# A Nanobody on Bacterial Acylphosphatase, Mutation by Mutation

Target, a bacterial acylphosphatase: MSRIMARVSGIVQGVGFRYFVIRKATAYGLRGYVRNCFDGDVEVEAEGDKLMLEQLIEDLGRGPICAKVKNVETEWFDDEKGYRTFTLET

Starting binder, a nanobody (VHH): QVQLVESGGGLVQAGGSLRLSCAASGSISNVDAWGWYRQAPGKQRELVAAIIDSRKPLYADSVKGRFTLSRDNAKNTVYLQMNSLKPEDTAVYYCNVRIGGSYWGQGTQVTVSS

## The site and the starting interface

Acylphosphatase is a small enzyme that hydrolyzes acyl phosphates. The patch in question lies mostly on its helices, which present Ala27, Tyr28, Leu51, Met52, Glu54, Gln55 and Glu58, with Met1, Gly29 and Asp49 contributed by neighboring loops. It is a mixed surface: greasy in the middle, acidic in places, with the basic residues Arg23, Lys24 and Arg62 close by.

All poses and binding effects described here are calculated by computer; none has been measured at the bench. Binder residues are numbered sequentially along the chain, not by an antibody scheme.

In the starting model, the binder's Asp32 (CDR1) rests against Ala27. Its framework residues Tyr37 and Leu47 cover Asp49, with Tyr37 also hydrogen-bonding to it and Leu47 reaching Leu51 and Met52. From CDR2, Ile52 meets Tyr28 and Met52, Asp53 forms a salt bridge with Lys24, and Leu58 meets Leu51 and Gln55. From CDR3, Arg98 covers Tyr28 and Gly29 and hydrogen-bonds to the backbone of Thr26 and Ala27.

Each mutant below is compared with the incumbent, the best-ranked design so far. A mutant that ranks higher becomes the new incumbent; any other is set aside.

## CDR3 position 98 and CDR2 position 50

The first mutant carries R98N. It swaps the long, charged Arg98, with its backbone hydrogen bonds and its cover over Tyr28 and Gly29, for a short, neutral amide. This mutant ranks lower, and the incumbent stays. The model cannot place Asn98 with confidence, so the contacts offer no firm explanation.

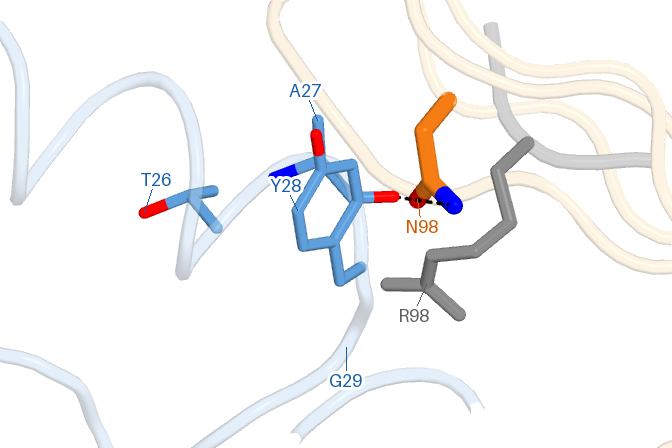
R98N, with the old side chain in gray, the new one in orange and the target's Thr26, Ala27, Tyr28 and Gly29 in blue. The close-ups each come from a single predicted structure, whose polar contacts are dashed; the text follows the consensus of the predictions, so the two can differ.

The next mutation is A50Y, in CDR2. Ala50 is a small residue that only grazes the target's Met52, and tyrosine puts a large aromatic ring in its place. The modelled interface deteriorates, and the incumbent is kept. Tyr50 has no reliable modelled position; a likely reason is that the ring is too bulky for the space alanine occupies.

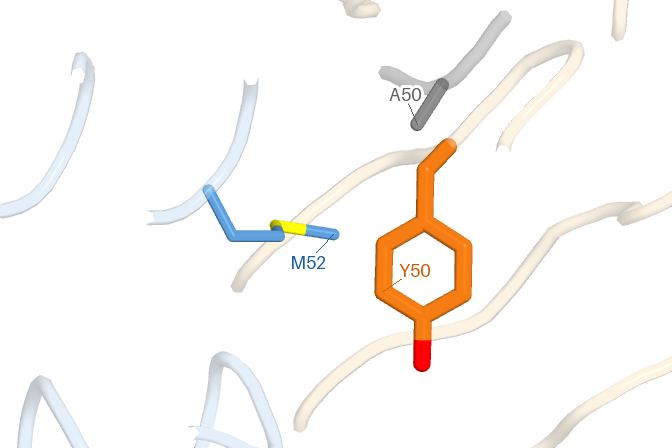
A50Y beside the target's Met52.

R98S returns to position 98, replacing arginine with a small hydroxyl side chain. This time the ranking is essentially unchanged, so the incumbent remains. Ser98 touches only Ala27, while Asp32 gains contact and a salt bridge with the target's Arg23, and Ala33 meets Ala27. Tyr37 loses its hydrogen bond to Asp49. These gains and losses may roughly cancel.

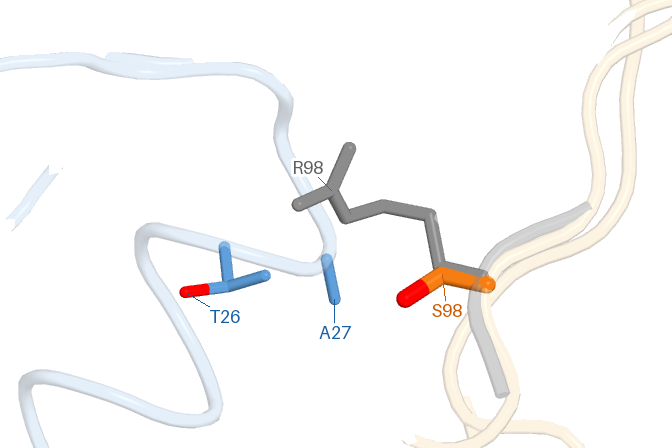
R98S near the target's Thr26 and Ala27, with the old binder laid onto the new pose.

## CDR1 position 33

A33V works in CDR1, where Ala33 makes no steady contact with the target. Valine is a modest enlargement that stays nonpolar. The mutation is computed to be favorable, and A33V is carried forward. Val33 now reaches the target's Met52, although Leu58 gives up its contact with Leu51. The added hydrophobic contact probably accounts for the gain.

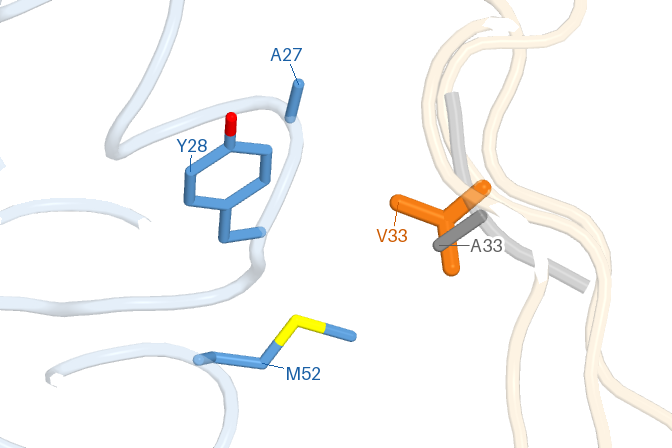
A33V with the target's Ala27, Tyr28 and Met52.

## CDR2 and CDR3 together

The next mutant combines I52M, D53S and R98K. In the incumbent, Ile52 touches Tyr28, Met52 and Gln55, Asp53 pairs with Lys24, and Arg98 lies against Tyr28. The triple mutant is predicted to bind more tightly, and all three mutations join the incumbent. The binder's new Met52 keeps the contacts of Ile52, Ser53 has no steady partner, and Lys98 covers both Tyr28 and Gly29. Elsewhere, Tyr37 contacts Asp49, Leu58 meets Gln55, and Gln44 hydrogen-bonds to the backbone of the target's Met1. The wider contact around Asp49 and Gly29 may help, but the trio cannot be divided into separate contributions.

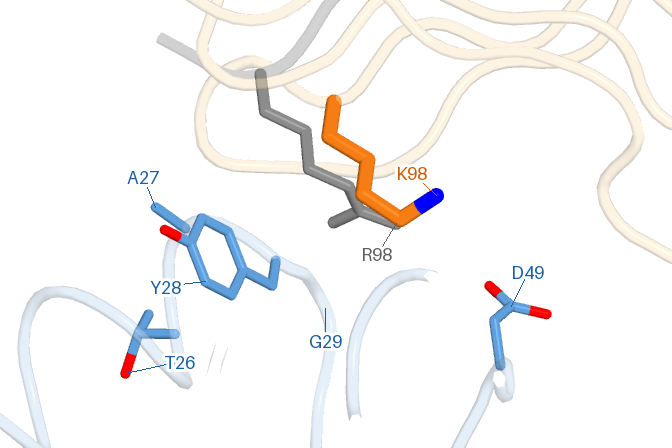
R98K, one of three mutations made together, with the target's Thr26, Ala27, Tyr28, Gly29 and Asp49.

R55G and Y59H come as a pair, both in CDR2. Arg55 forms a salt bridge with the target's Asp59 but also sits near Lys24 and Arg62, which share its positive charge. Tyr59 just brushes Leu51. The pair ranks higher and becomes part of the incumbent. Gly55 makes no steady contact, and His59 touches Leu51 as lightly as tyrosine did. Lys56 gains a hydrogen bond to Gln55, while the binder's Met52 and Leu58 lose their contacts with that residue. Relief from charge repulsion around position 55 is a plausible contributor, though the two mutations are not tested apart.

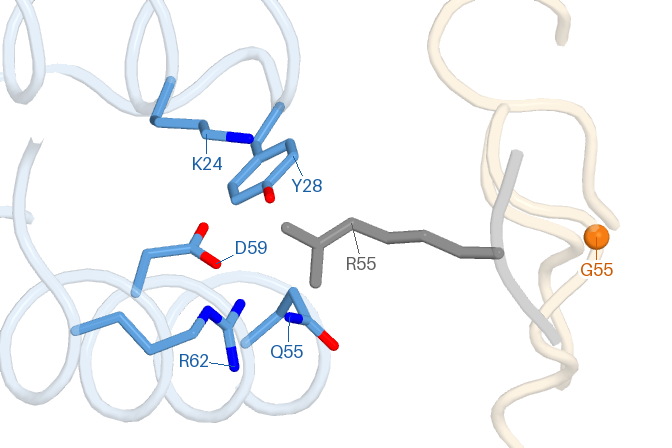
R55G, made together with Y59H, with the target's Lys24, Tyr28, Gln55, Asp59 and Arg62.

## The CDR1 and CDR3 edge around Ala27

D32P and K98G are made together. Asp32 rests on Ala27, and Lys98 covers Tyr28 and Gly29. The modelled interface deteriorates sharply, and both mutations are dropped. Pro32 still meets Ala27, but Gly98, with no side chain to offer, has only slight contact with Ala27 and Gly29. Ile99 picks up Tyr28 and Met52, and the binder's Met52 exchanges the target's Met52 for Gln55. Losing the lysine side chain may matter, but the proline could be equally responsible.

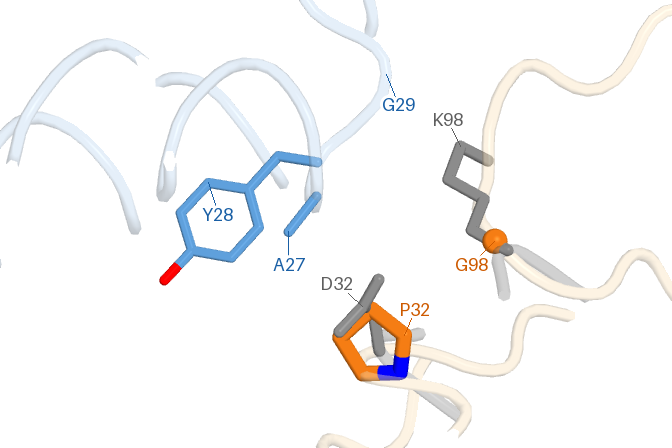
D32P and K98G with the target's Ala27, Tyr28 and Gly29.

D32E and A50V form another pair. The first lengthens the acid that touches Ala27; the second enlarges the alanine that grazes Met52. This mutant ranks far lower, and the incumbent stands. Both new residues keep the contacts of the old ones, and the only listed loss is the hydrogen bond from Lys56 to Gln55. That seems too little to explain so large a drop, and the pair alone does not show which mutation is at fault.

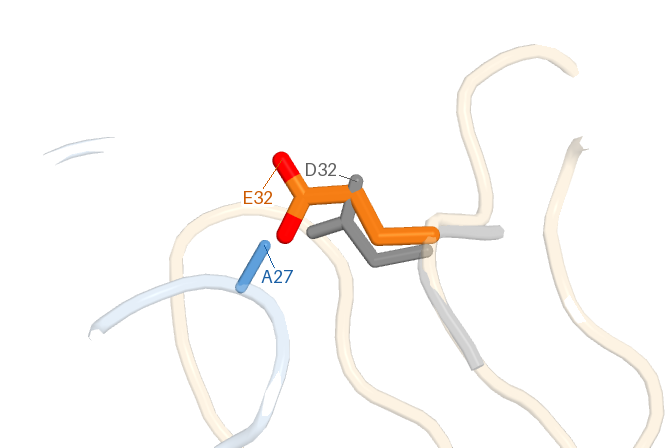
D32E, made together with A50V, beside the target's Ala27.

D32N changes position 32 alone, removing the negative charge while nearly preserving size. The result is level with the incumbent, which therefore stays. Asn32 rests on Ala27 just as Asp32 does. The prediction apparently depends little on a charge here.

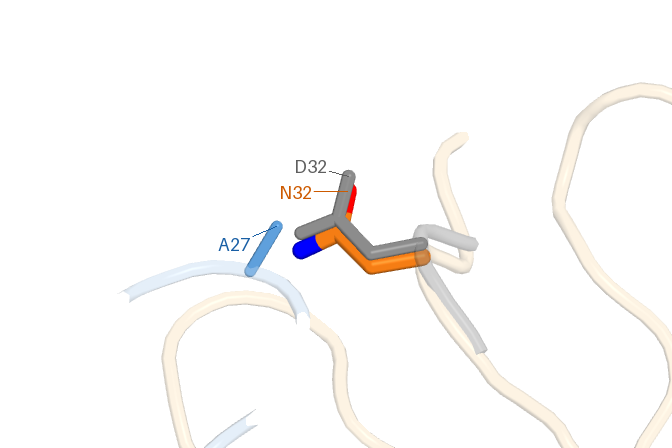
D32N beside the target's Ala27.

K98Y replaces the lysine that covers Tyr28 and Gly29 with a bulky aromatic residue. The mutant is predicted to bind more weakly and is not adopted. Tyr98 contacts Thr26 and Ala27 instead, Val33 loses Met52, and Tyr37 loses both its contact and its hydrogen bond with Asp49. The large ring probably disturbs neighboring contacts more than its own contacts repay.

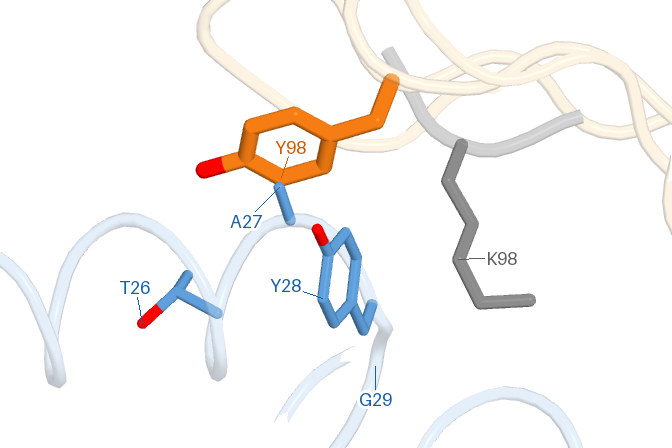
K98Y with the target's Thr26, Ala27, Tyr28 and Gly29.

## Positions 33 and 52 against the helices

The next mutant joins V33L, H59Y and K98R. Val33 touches Tyr28 and Met52, His59 skims Leu51, and Lys98 covers Tyr28 and Gly29. The combination is computed to be strongly unfavorable, leaving the incumbent in place. Leu33 keeps Met52 but not Tyr28, Tyr59 still only skims Leu51, and Arg98 hydrogen-bonds to the backbone of Ala27. The binder's Met52 shifts from the target's Met52 to Gln55. With three mutations at once, the loss has no clear owner.

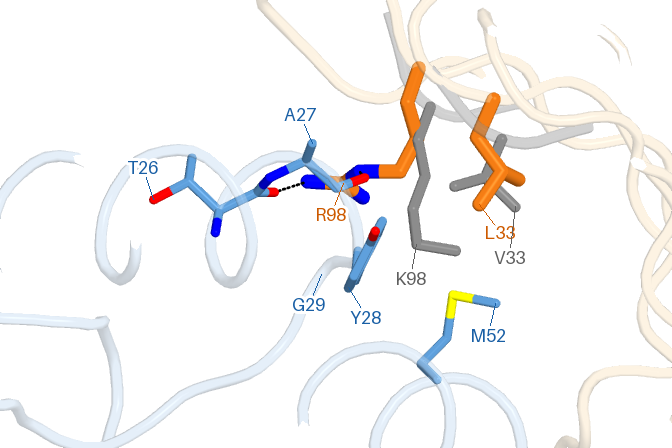
V33L and K98R, made together with H59Y, with the target's Thr26, Ala27, Tyr28, Gly29 and Met52.

V33L is then made alone, again starting from a valine that touches Tyr28 and Met52. The ranking falls steeply, and valine is retained. Leu33 has only faint contact with Ala27, Tyr28 and Met52. The Asn30 backbone hydrogen-bonds to Arg23, and Asp32 contacts and salt-bridges the same residue, but Tyr37 loses its contact and hydrogen bond with Asp49, and Leu47 loses Asp49 too. Leucine is probably too large here, which makes it a likely contributor to the triple mutant's loss as well.

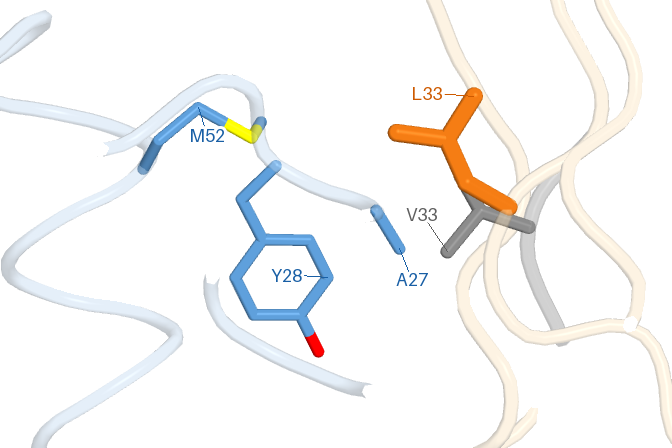
V33L with the target's Ala27, Tyr28 and Met52, with the old binder laid onto the new pose.

M52I acts on the binder's own Met52, which touches Tyr28 and the target's Met52. It exchanges a long, flexible side chain for a compact, branched one. The modelled interface improves, and isoleucine is carried forward. Ile52 now contacts Gln55, and Leu58 regains that residue. The contacts explain this only in part, since Ile52 no longer reaches its former partners. The result also suggests that I52M was not what made the earlier triple mutant succeed, although the surroundings have changed since.

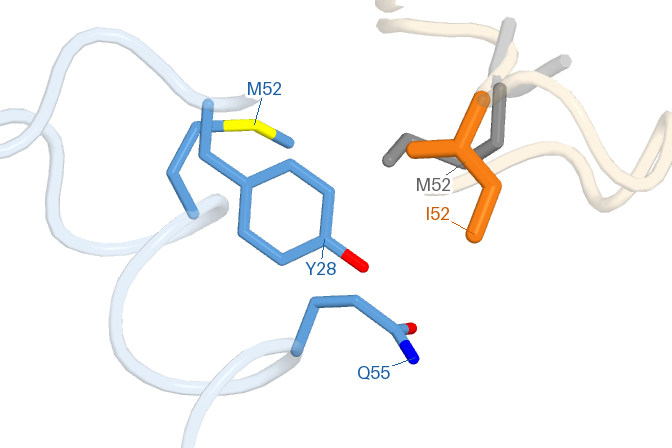
M52I with the target's Tyr28, Met52 and Gln55.

## Position 58 and the small pockets beside it

L58Y replaces a leucine that rests on Leu51 and Gln55 with a larger aromatic residue bearing a hydroxyl. The mutant is predicted to bind much more weakly, and Leu58 stays. The whole pose shifts. Tyr58 meets Asp49 and Met52, the Asn30 backbone hydrogen-bonds to Arg23, and Asp32 forms salt bridges with Arg23 and Lys24. In exchange, Val33 loses Met52, and Tyr37 loses its contact and hydrogen bond with Asp49. The tyrosine is probably too big for leucine's place, and the new salt bridges do not compensate.

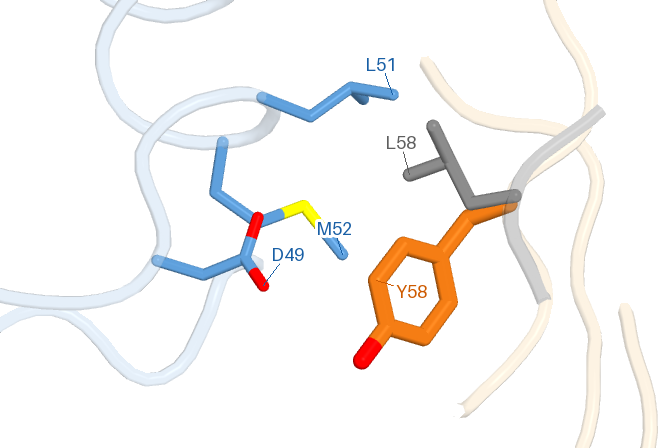
L58Y with the target's Asp49, Leu51 and Met52, with the old binder laid onto the new pose.

V33I makes a smaller enlargement at the position that touches Tyr28 and Met52, adding a single carbon to valine. It ranks far lower, so valine remains. Ile33 keeps both partners, while Lys98 loses Tyr28. The contacts barely account for the size of the drop, but a tight limit on bulk would fit both this mutant and V33L.

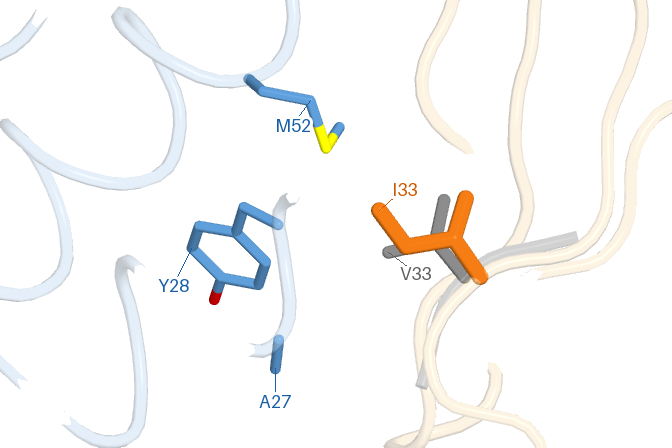
V33I with the target's Ala27, Tyr28 and Met52.

A50V is now made alone, at an alanine that lightly touches Leu51 and Met52. The mutation is computed to be highly unfavorable, and the incumbent is unchanged. Val50 retains only the light touch on Met52. Limited space is again the likely reason, and this result makes A50V a probable source of the loss seen when it was paired with D32E.

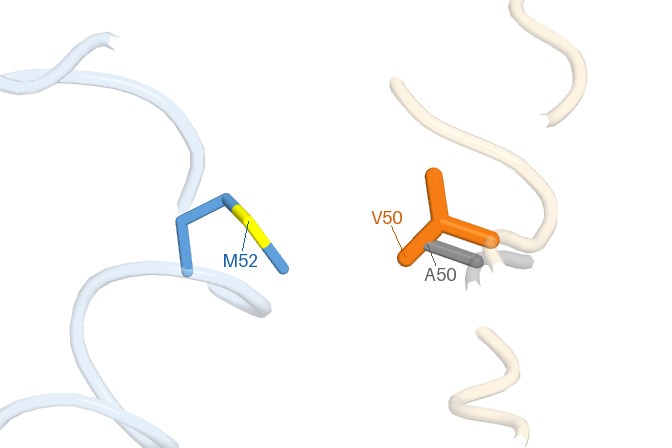
A50V beside the target's Met52.

## Across all three loops

D32L, I52Y and K98L change one residue in each loop. Asp32 rests on Ala27, Ile52 on Gln55, and Lys98 on Tyr28 and Gly29. The modelled interface deteriorates severely, and none of the three is kept. No new side chain has a trustworthy placement, so neither the cause nor the culprit can be read from the contacts.

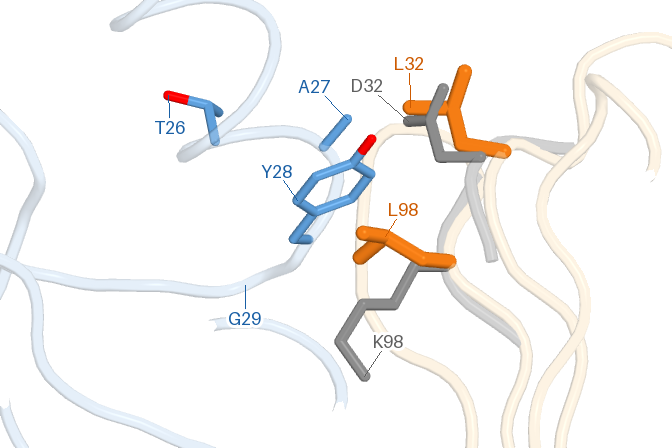
D32L and K98L, made together with I52Y, with the target's Thr26, Ala27, Tyr28 and Gly29, the mutant laid onto the earlier design's pose.

I52F tests an aromatic ring alone at position 52, where isoleucine touches Gln55. The mutant ranks far below the incumbent and is rejected. Phe52 actually contacts more of the surface, meeting Tyr28, Met52 and Gln55, but Leu58 loses Gln55. The ring's bulk probably costs more than its added contact returns.

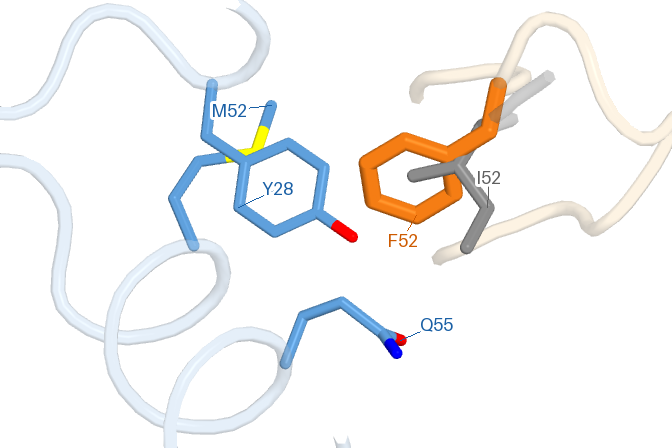
I52F with the target's Tyr28, Met52 and Gln55.

## What this target wants from a binder

The best-ranked design differs from the start by A33V, D53S, R55G, Y59H and R98K, with isoleucine restored at position 52. It is predicted to bind far more tightly than the starting nanobody.

Final binder: QVQLVESGGGLVQAGGSLRLSCAASGSISNVDVWGWYRQAPGKQRELVAAIISSGKPLHADSVKGRFTLSRDNAKNTVYLQMNSLKPEDTAVYYCNVKIGGSYWGQGTQVTVSS

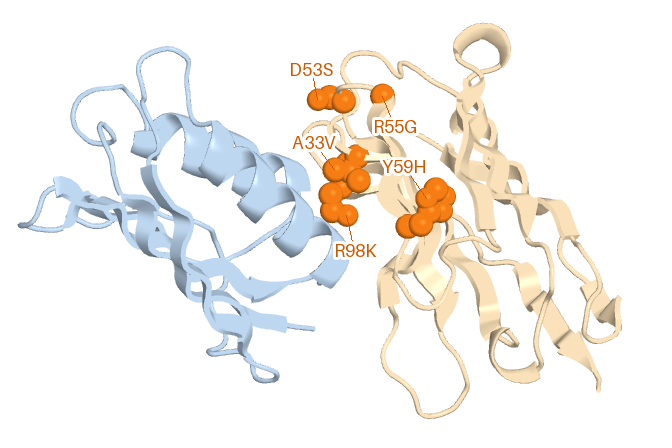
The whole final complex, with the target in pale blue, the binder in pale orange, and the side chains that differ from the start as orange spheres.

The predictions favor a compact, nonpolar center. Position 33 wants valine: alanine leaves contact unused, while leucine and isoleucine each cost a great deal. Position 52 favors isoleucine over methionine or phenylalanine. Position 58 favors leucine over tyrosine, and position 50 favors alanine, since even valine is heavily penalized. Extra contact does not rescue an oversized side chain.

Around this center, Tyr37 and Leu47 hold the Asp49 side in the final model, and Lys56 hydrogen-bonds to Gln55 and forms a salt bridge with Glu58. None of these is mutated here, so their importance is inferred from contacts alone. At position 32, a small polar residue resting on Ala27 suffices, with or without charge.

At position 98, lysine over Tyr28 and Gly29 is the best-supported choice. Tyrosine is worse in a direct test, but the comparisons with arginine, glycine and leucine all come with other mutations. Position 55 appears better without a positive charge near Lys24 and Arg62, a lesson that shares its evidence with Y59H. Acidic residues facing the target's own acids also deserve caution: the binder's Asp61 still lies near Glu54, an untested spot where like charges may repel.